# Minibinder design against a Streptomyces brevispora oxidoreductase

The target is an SDR family NAD(P)-dependent oxidoreductase from Streptomyces brevispora.

Target sequence: MPPTTWWRPSHRYGRARYRQHHQPRQHGGADRPDGGAAYSATKAALAALTRAWAAEFSPSGVRVNTIAPGPVVTAADPELIAQLGSTTLLDRPAQANEIAEVIAFLASSKASYVTGAVIPADGGRSAV

Starting binder sequence: GLFIQVIADPKNRSIIRMHGDDDDDDDDKEIAKEILKELRELKKKGKLKVPPPRPKPGVYIID

This is the structural model for those sequences.
Amino acid sequence: MPPTTWWRPSHRYGRARYRQHHQPRQHGGADRPDGGAAYSATKAALAALTRAWAAEFSPSGVRVNTIAPGPVVTAADPELIAQLGSTTLLDRPAQANEIAEVIAFLASSKASYVTGAVIPADGGRSAV
Amino acid sequence: GLFIQVIADPKNRSIIRMHGDDDDDDDDKEIAKEILKELRELKKKGKLKVPPPRPKPGVYIID
């Protein structure tokens, strides 16, 4: 069951806290730009859903996986994208095709033994 | 940031779902558009058997 009752963004974020004293951890209602509590909880919820759905649907042969891409080149703001790419172990952002190839692999029978995984396709950024 | 769920169903339609953050939706939308464009190309090359999903936020079905 997702713990959505512990997450409650305020109108301006972080004012009214869902930081209930009964939760195992308390990382404020800081509305996280990139690594705040709300973002971390969303990532954890998606990972838990990925595992739960993989377990629920695997008897029918359905596989469920999630990709967490790193920085990806778009038409906007090439300096920001290059800066974000410099935070990865590969020292570059991904092209959209590189993410699409991972999607196609996971959707294909070549990934027949891969299910329940959260896969960082991020140039190694999450490894550091 | 963007998260992409891939639900591979050998008997029915496979589903791709893209989830973005609430407060940075324009960047996530642009990334999703580029990824969908590349998925359409892979389908044309026979590397993705299902049709590409419609470009919109939320659930994308590859049938």

All structures and effects on binding described here are computed predictions, not laboratory measurements.

## The first strand and the helix

The first candidate, D23->W/I31->T, leaves predicted binding essentially unchanged, and the starting design is retained. Binder loop position 23 has no stable target contact as either aspartate or tryptophan. In the binder's helix, the smaller, more polar T31 rests against target V72 as isoleucine does, although the pose shifts.

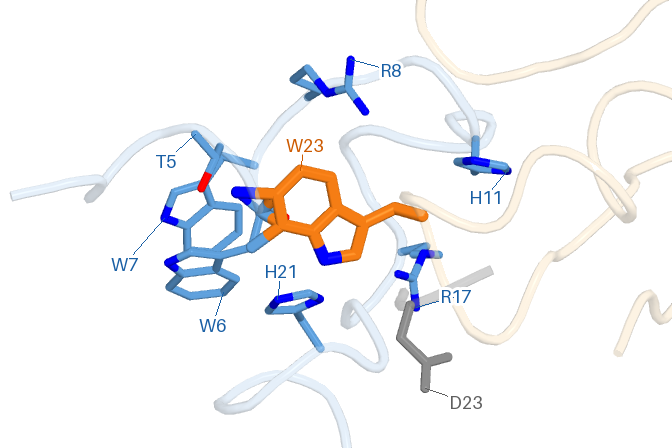
D23->W near target W6, W7 and R8, with the old binder overlaid on the new pose, the old side chain gray, the new one orange and target residues blue. Only one of the repeated predictions is pictured each time, with dashes for its possible hydrogen bonds; the text counts only contacts that most of the models share.

A8->S/E30->M is predicted to be tolerated, without a gain, and is not kept. On the binder's first strand, S8 preserves the contacts with target R63 and A107 and adds a hydrogen bond to the backbone of target L106. In the helix, M30 reaches target A76 as well as T74. Extra contacts alone thus need not improve a design.

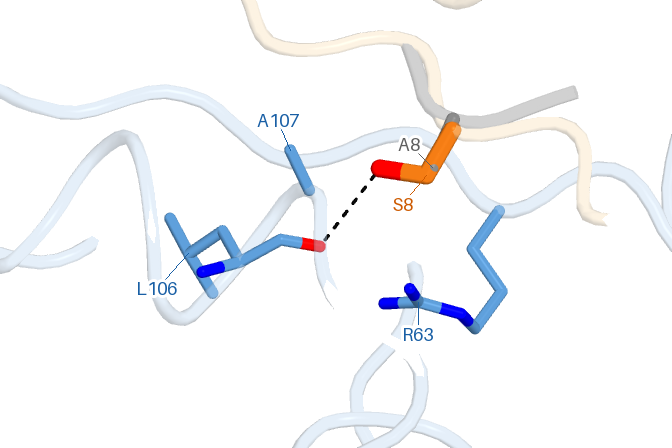
A8->S beside target R63, L106 and A107.

With F3->Y/P10->K, predicted binding is about the same, so the starting design stands. Binder F3 lies against target Y39, K43, L46, T66 and A68, whereas tyrosine, with its added hydroxyl, keeps only L46 and A68 in a shifted pose. Binder loop position 10 meets target G61 with either side chain. The contacts do not explain why the losses cost so little.

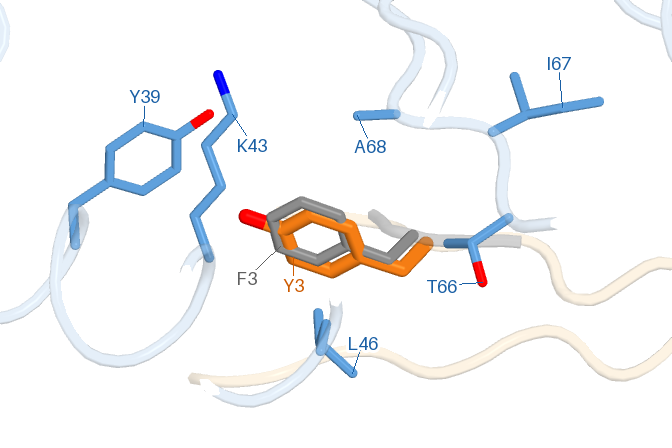
F3->Y among target Y39, K43, L46, T66 and A68.

L2->H/L39->S gives a large predicted loss and is discarded. Binder position 2 only grazes the target before and after. Binder L39 sits against A100 and I103 on a target helix, which serine scarcely reaches. Losing this hydrophobic contact is the likelier cause, though the swaps are not tested separately.

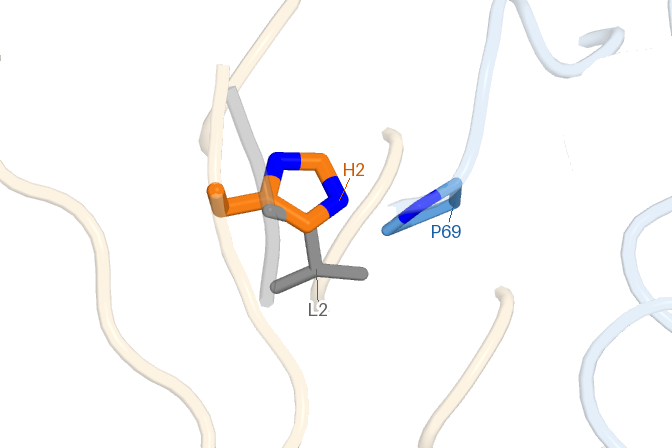
L2->H near target P69.

A8->V/D21->E is expected to enhance affinity and becomes the best design so far. Binder V8 keeps the backbone hydrogen bond with target R63 and presents a larger nonpolar side chain to R63 and A107. In a binder loop, D21 only brushes target Y39, while the longer E21 contacts and hydrogen bonds to target T42. The pose also shifts, bringing binder I15 onto target W7 and binder V50 onto target A107. Either swap, or both, could be responsible.

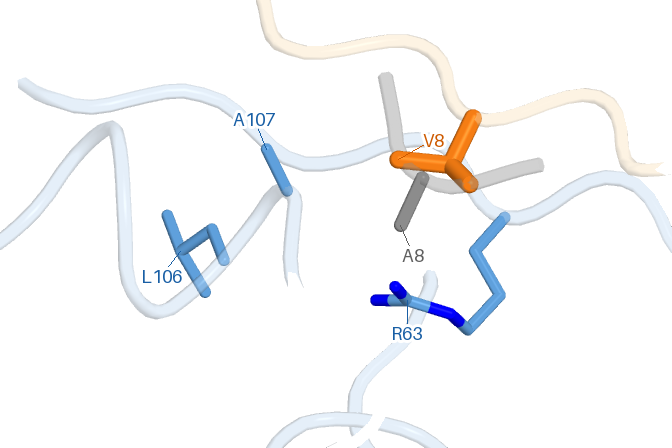
A8->V beside target R63, L106 and A107.

## The chain ends and the two strands

G1->Q/H19->K brings no appreciable change in predicted binding and is not adopted. Neither original residue has a lasting target contact in this design. At the binder's N-terminus, Q1 hydrogen bonds to the backbone of target P69, and on its second strand K19 meets target W6. Binder F3 loses target Y39 as the pose moves, which may offset these additions.

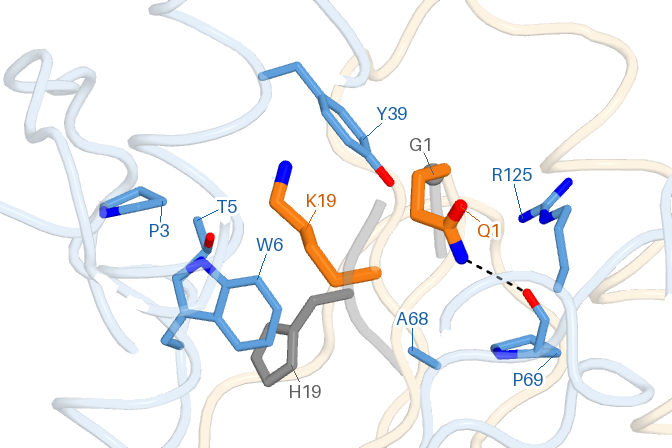
G1->Q/H19->K with target W6, Y39 and P69.

Pairing the same terminal swap with a first-strand swap, G1->Q/Q5->H, is also predicted to be neutral and is set aside. Binder Q1 again bonds to the backbone of target P69 and now touches target Y39, which binder F3 loses. Where binder Q5 only skims the surface, the histidine ring lies against target W53 and T66 and hydrogen bonds to the latter.

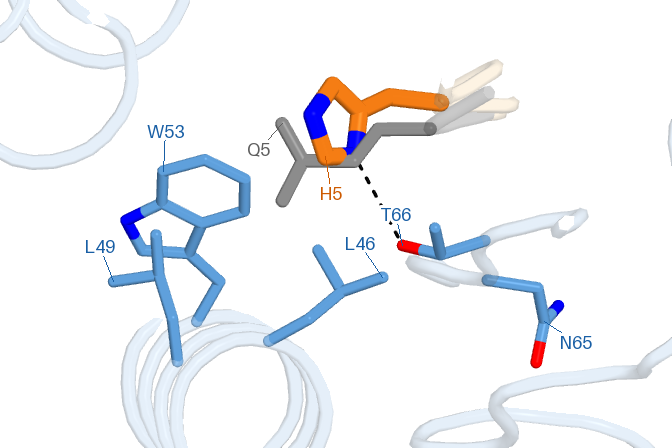
Q5->H near target W53, N65 and T66.

Predicted binding is unchanged by R54->K/D63->N, and neither swap is carried forward. Binder loop position 54 stays positively charged and without a steady partner. At the binder's C-terminus, removing the side-chain charge exchanges faint contacts with target Y18 and R19 for one with target R15. Both positions appear peripheral.

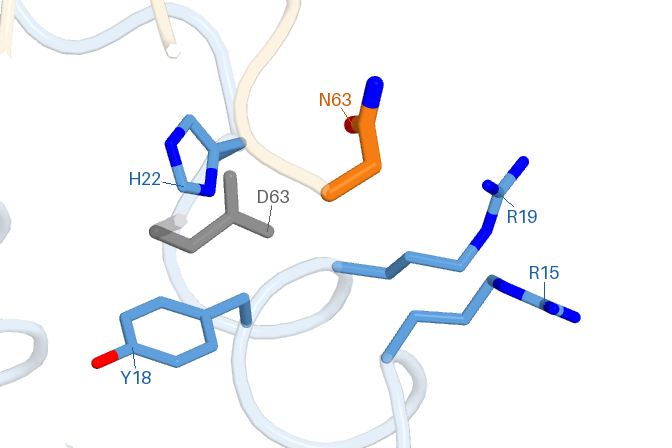
D63->N near target R15, Y18 and R19, with the old binder overlaid on the new pose.

I4->Y/Y60->L yields a predicted gain, and both swaps join V8 and E21 in the best design so far. Binder Y4 retains the backbone hydrogen bond with target I67 and the contacts with target P69 and I103, and now also packs against I67. In the adjusted pose, binder F3, H19 and I35 gain target K43, L46 and A96, respectively. Binder loop position 60 has no stable contact either way, so the broad aromatic ring at position 4 is the more plausible contributor, though no candidate isolates it.

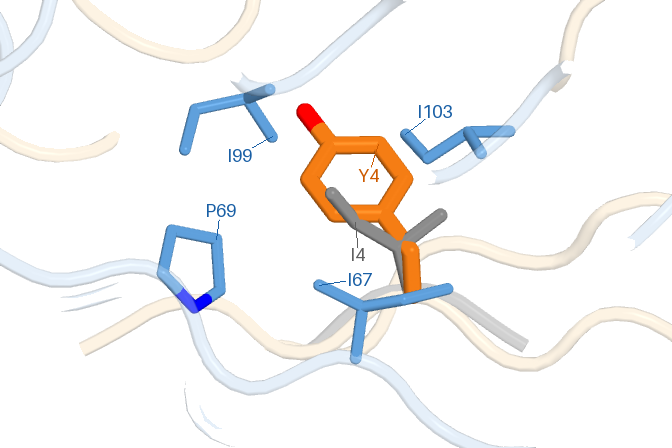
I4->Y among target I67, P69, I99 and I103.

The conservative pair I7->L/L48->I is predicted to diminish binding sharply and is rejected. On the binder's first strand, L7 keeps target W53 and V64 but loses target W7. Binder loop position 48 still meets target A104. The pose shifts, and binder F3 and E21 both part from target T42. The β-branched shape of isoleucine may suit the strand better, although altered branching at position 48 could also matter.

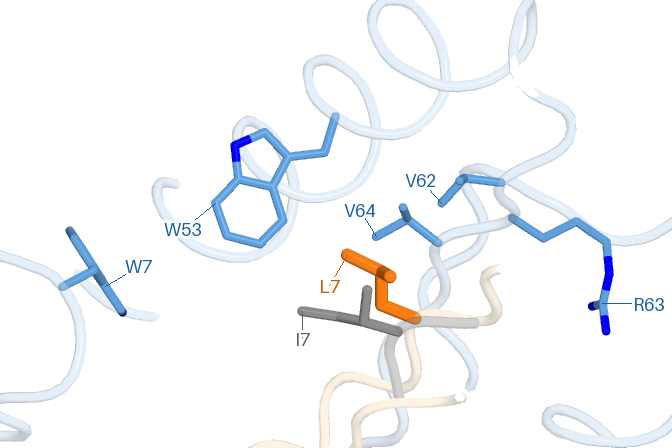
I7->L beside target W7, W53 and V64.

I7->F/R17->I is predicted to be severely damaging and is dropped. The candidate cannot be placed reliably on the target, so its contacts are unknown. Beforehand, binder I7 fits among target W7, W53 and V64, while binder R17, on the second strand, has no steady contact. Phenylalanine may be too bulky for that site, but an effect of replacing the arginine cannot be excluded.

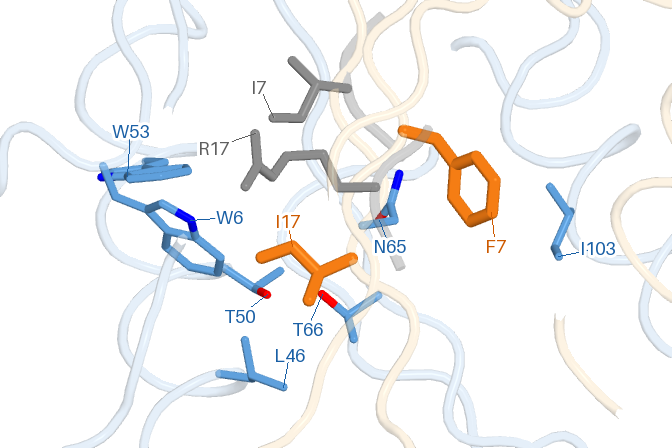
I7->F/R17->I overlaid on the earlier design's pose, near target W6, L46, T50 and W53.

A large predicted loss also follows Q5->K/E38->L, which is not kept. In the best design so far, binder Q5 rests on target W53, and binder helix residue E38 on target A96 and N97. The swaps add a positive charge and remove a negative one, possibly disturbing both sites. With no trustworthy pose for the candidate, this remains conjecture.

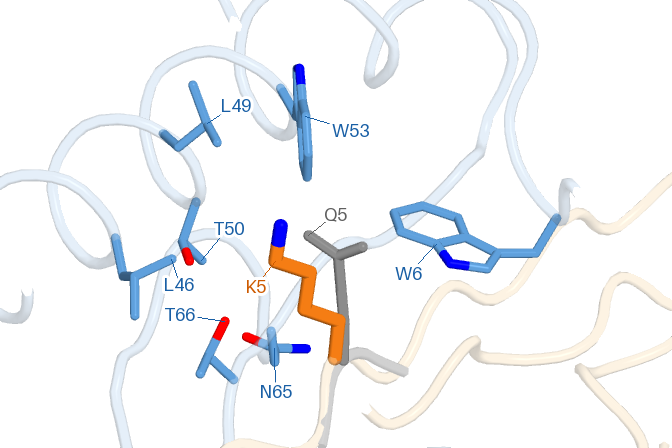
Q5->K near target L46, T50, W53 and T66.

Q5->H/H19->K is expected to reduce affinity and is left behind. Binder H5 again contacts target W53 and hydrogen bonds to target T66, but binder K19 loses the contact H19 makes with target L46, and binder I7 slips off target W53. Each swap is tolerated in an earlier candidate, before H19 reaches L46. The histidine may have become more valuable in the current pose, or the two swaps may combine poorly.

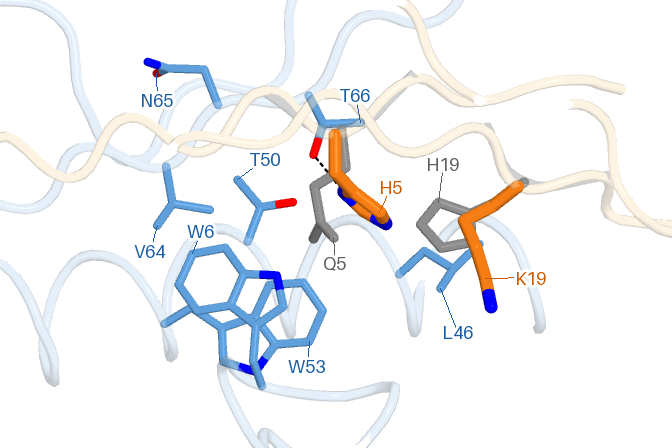
Q5->H/H19->K with target L46, W53 and T66.

G1->Q/D23->P is predicted to be tolerated but does not displace the best design so far. Binder Q1 once more bonds to the backbone of target P69, an interaction that accompanies no predicted gain in any of its pairings. Binder loop position 23 remains without a stable contact, which may be why it accepts rigid proline as well as bulky tryptophan.

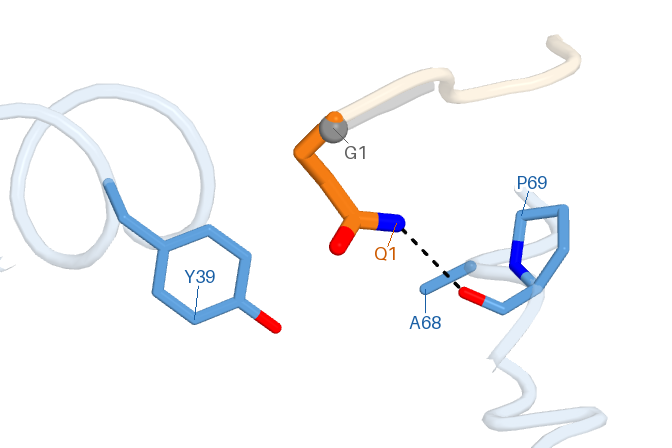
G1->Q near target Y39, A68 and P69.

## Nonpolar contacts and the surrounding loops

Predicted binding is greatly reduced by F3->P/L42->E, and the candidate is discarded. No dependable pose emerges, so only the former contacts offer clues. Binder F3 spans target Y39, T42, K43, L46, T66 and A68, and proline both removes that ring and fits strands poorly. In the binder's helix, L42 lies against target A100 and E101, where a glutamate could meet charge repulsion. Either change might suffice.

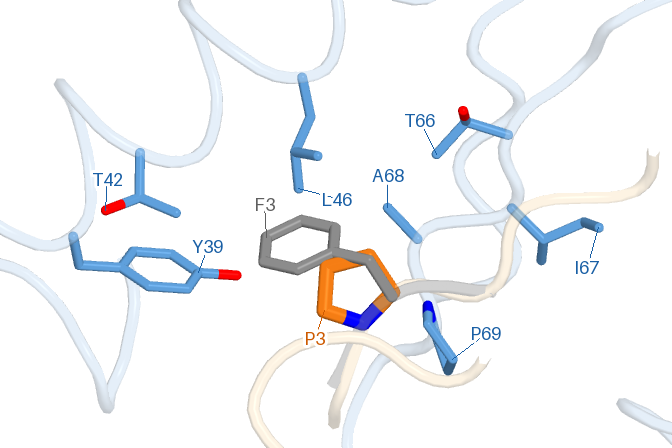
F3->P among target Y39, T42, L46, T66 and A68.

V6->S/L48->E is expected to reduce affinity substantially and is not retained. Binder S6 keeps the backbone hydrogen bond with target N65 but gives up valine's packing against target L106 and A107. Binder E48 loses leucine's contact with target A104. Both swaps put polar groups opposite a nonpolar helix face, suggesting that backbone pairing needs hydrophobic support. A new hydrogen bond from binder Q5 to target T50 does not compensate.

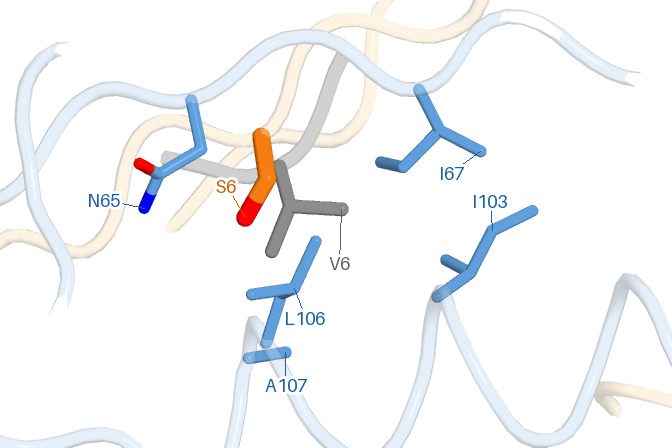
V6->S beside target N65, L106 and A107.

E34->Q/L60->I makes little difference to predicted binding, and the best design so far stays as it is. Binder helix residue E34 has only glancing contacts with target V73, T74 and A96, and the uncharged glutamine keeps just the last. Binder position 60 still has no steady partner, so there is apparently little to lose at either site.

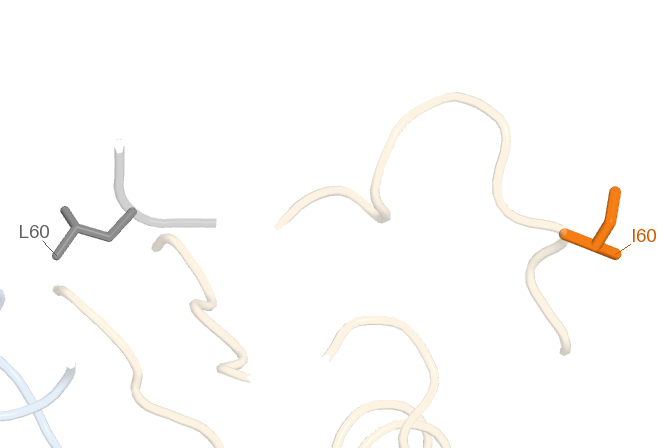
L60->I with the old binder overlaid on the new pose and no target residue close enough to draw.

H19->Q/V50->L is predicted to diminish binding strongly and is rejected. Binder Q19 loses target L46, as lysine does at this position. In the binder loop, L50 loses valine's contact with target A107 despite remaining hydrophobic, and binder Y4 no longer packs against target I67 in the shifted pose. Side-chain shape may matter at both swapped sites, but their shares of the loss are unresolved.

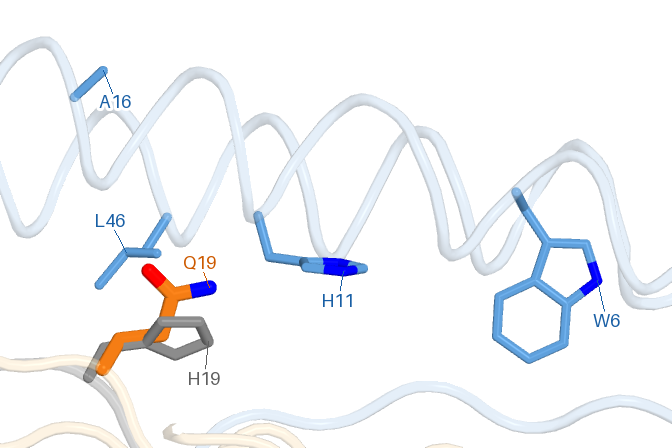
H19->Q near target W6, H11, A16 and L46.

## The interface as a whole

The best design overall carries I4->Y/A8->V/D21->E/Y60->L. Its predicted binding is improved over the start, and its interface is modelled with confidence.

Final binder sequence: GLFYQVIVDPKNRSIIRMHGEDDDDDDDKEIAKEILKELRELKKKGKLKVPPPRPKPGVLIID

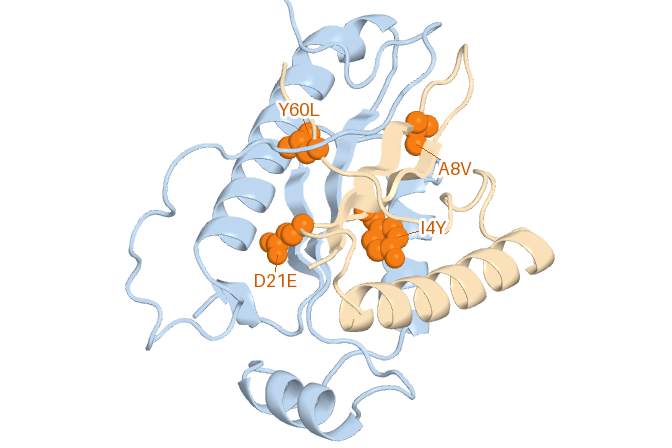
The whole final complex, with the target pale blue, the binder pale orange and the side chains of I4->Y/A8->V/D21->E/Y60->L as orange spheres.

The predictions favor a binder strand whose positions 4, 6 and 8 form backbone hydrogen bonds with target I67, N65 and R63. Its side chains are largely aromatic or β-branched: Y4 against target I67, P69 and I103, V6 and V8 around target A107, and I7 among target W7, W53 and V64. Binder position 3 accepts phenylalanine or tyrosine near target L46 and A68.

Around this strand, the favored design covers target A100, I103, A104 and A107 with nonpolar binder residues L39, L42, L48 and V50. It also places binder Q5 on target W53, H19 on target L46, E21 within reach of target T42, and E38 beside target A96 and N97.

Because the swaps come in pairs, individual preferences remain inferences. The predictions argue against polar or charged replacements at binder positions 6, 39, 42 and 48, proline at 3, lysine at 5 together with leucine at 38, and replacing H19 once it contacts the target. Even hydrophobic exchanges at 7, 48 and 50 accompany large predicted losses, while the swaps tried at binder positions 1, 23, 34, 54 and 63 offer no predicted advantage.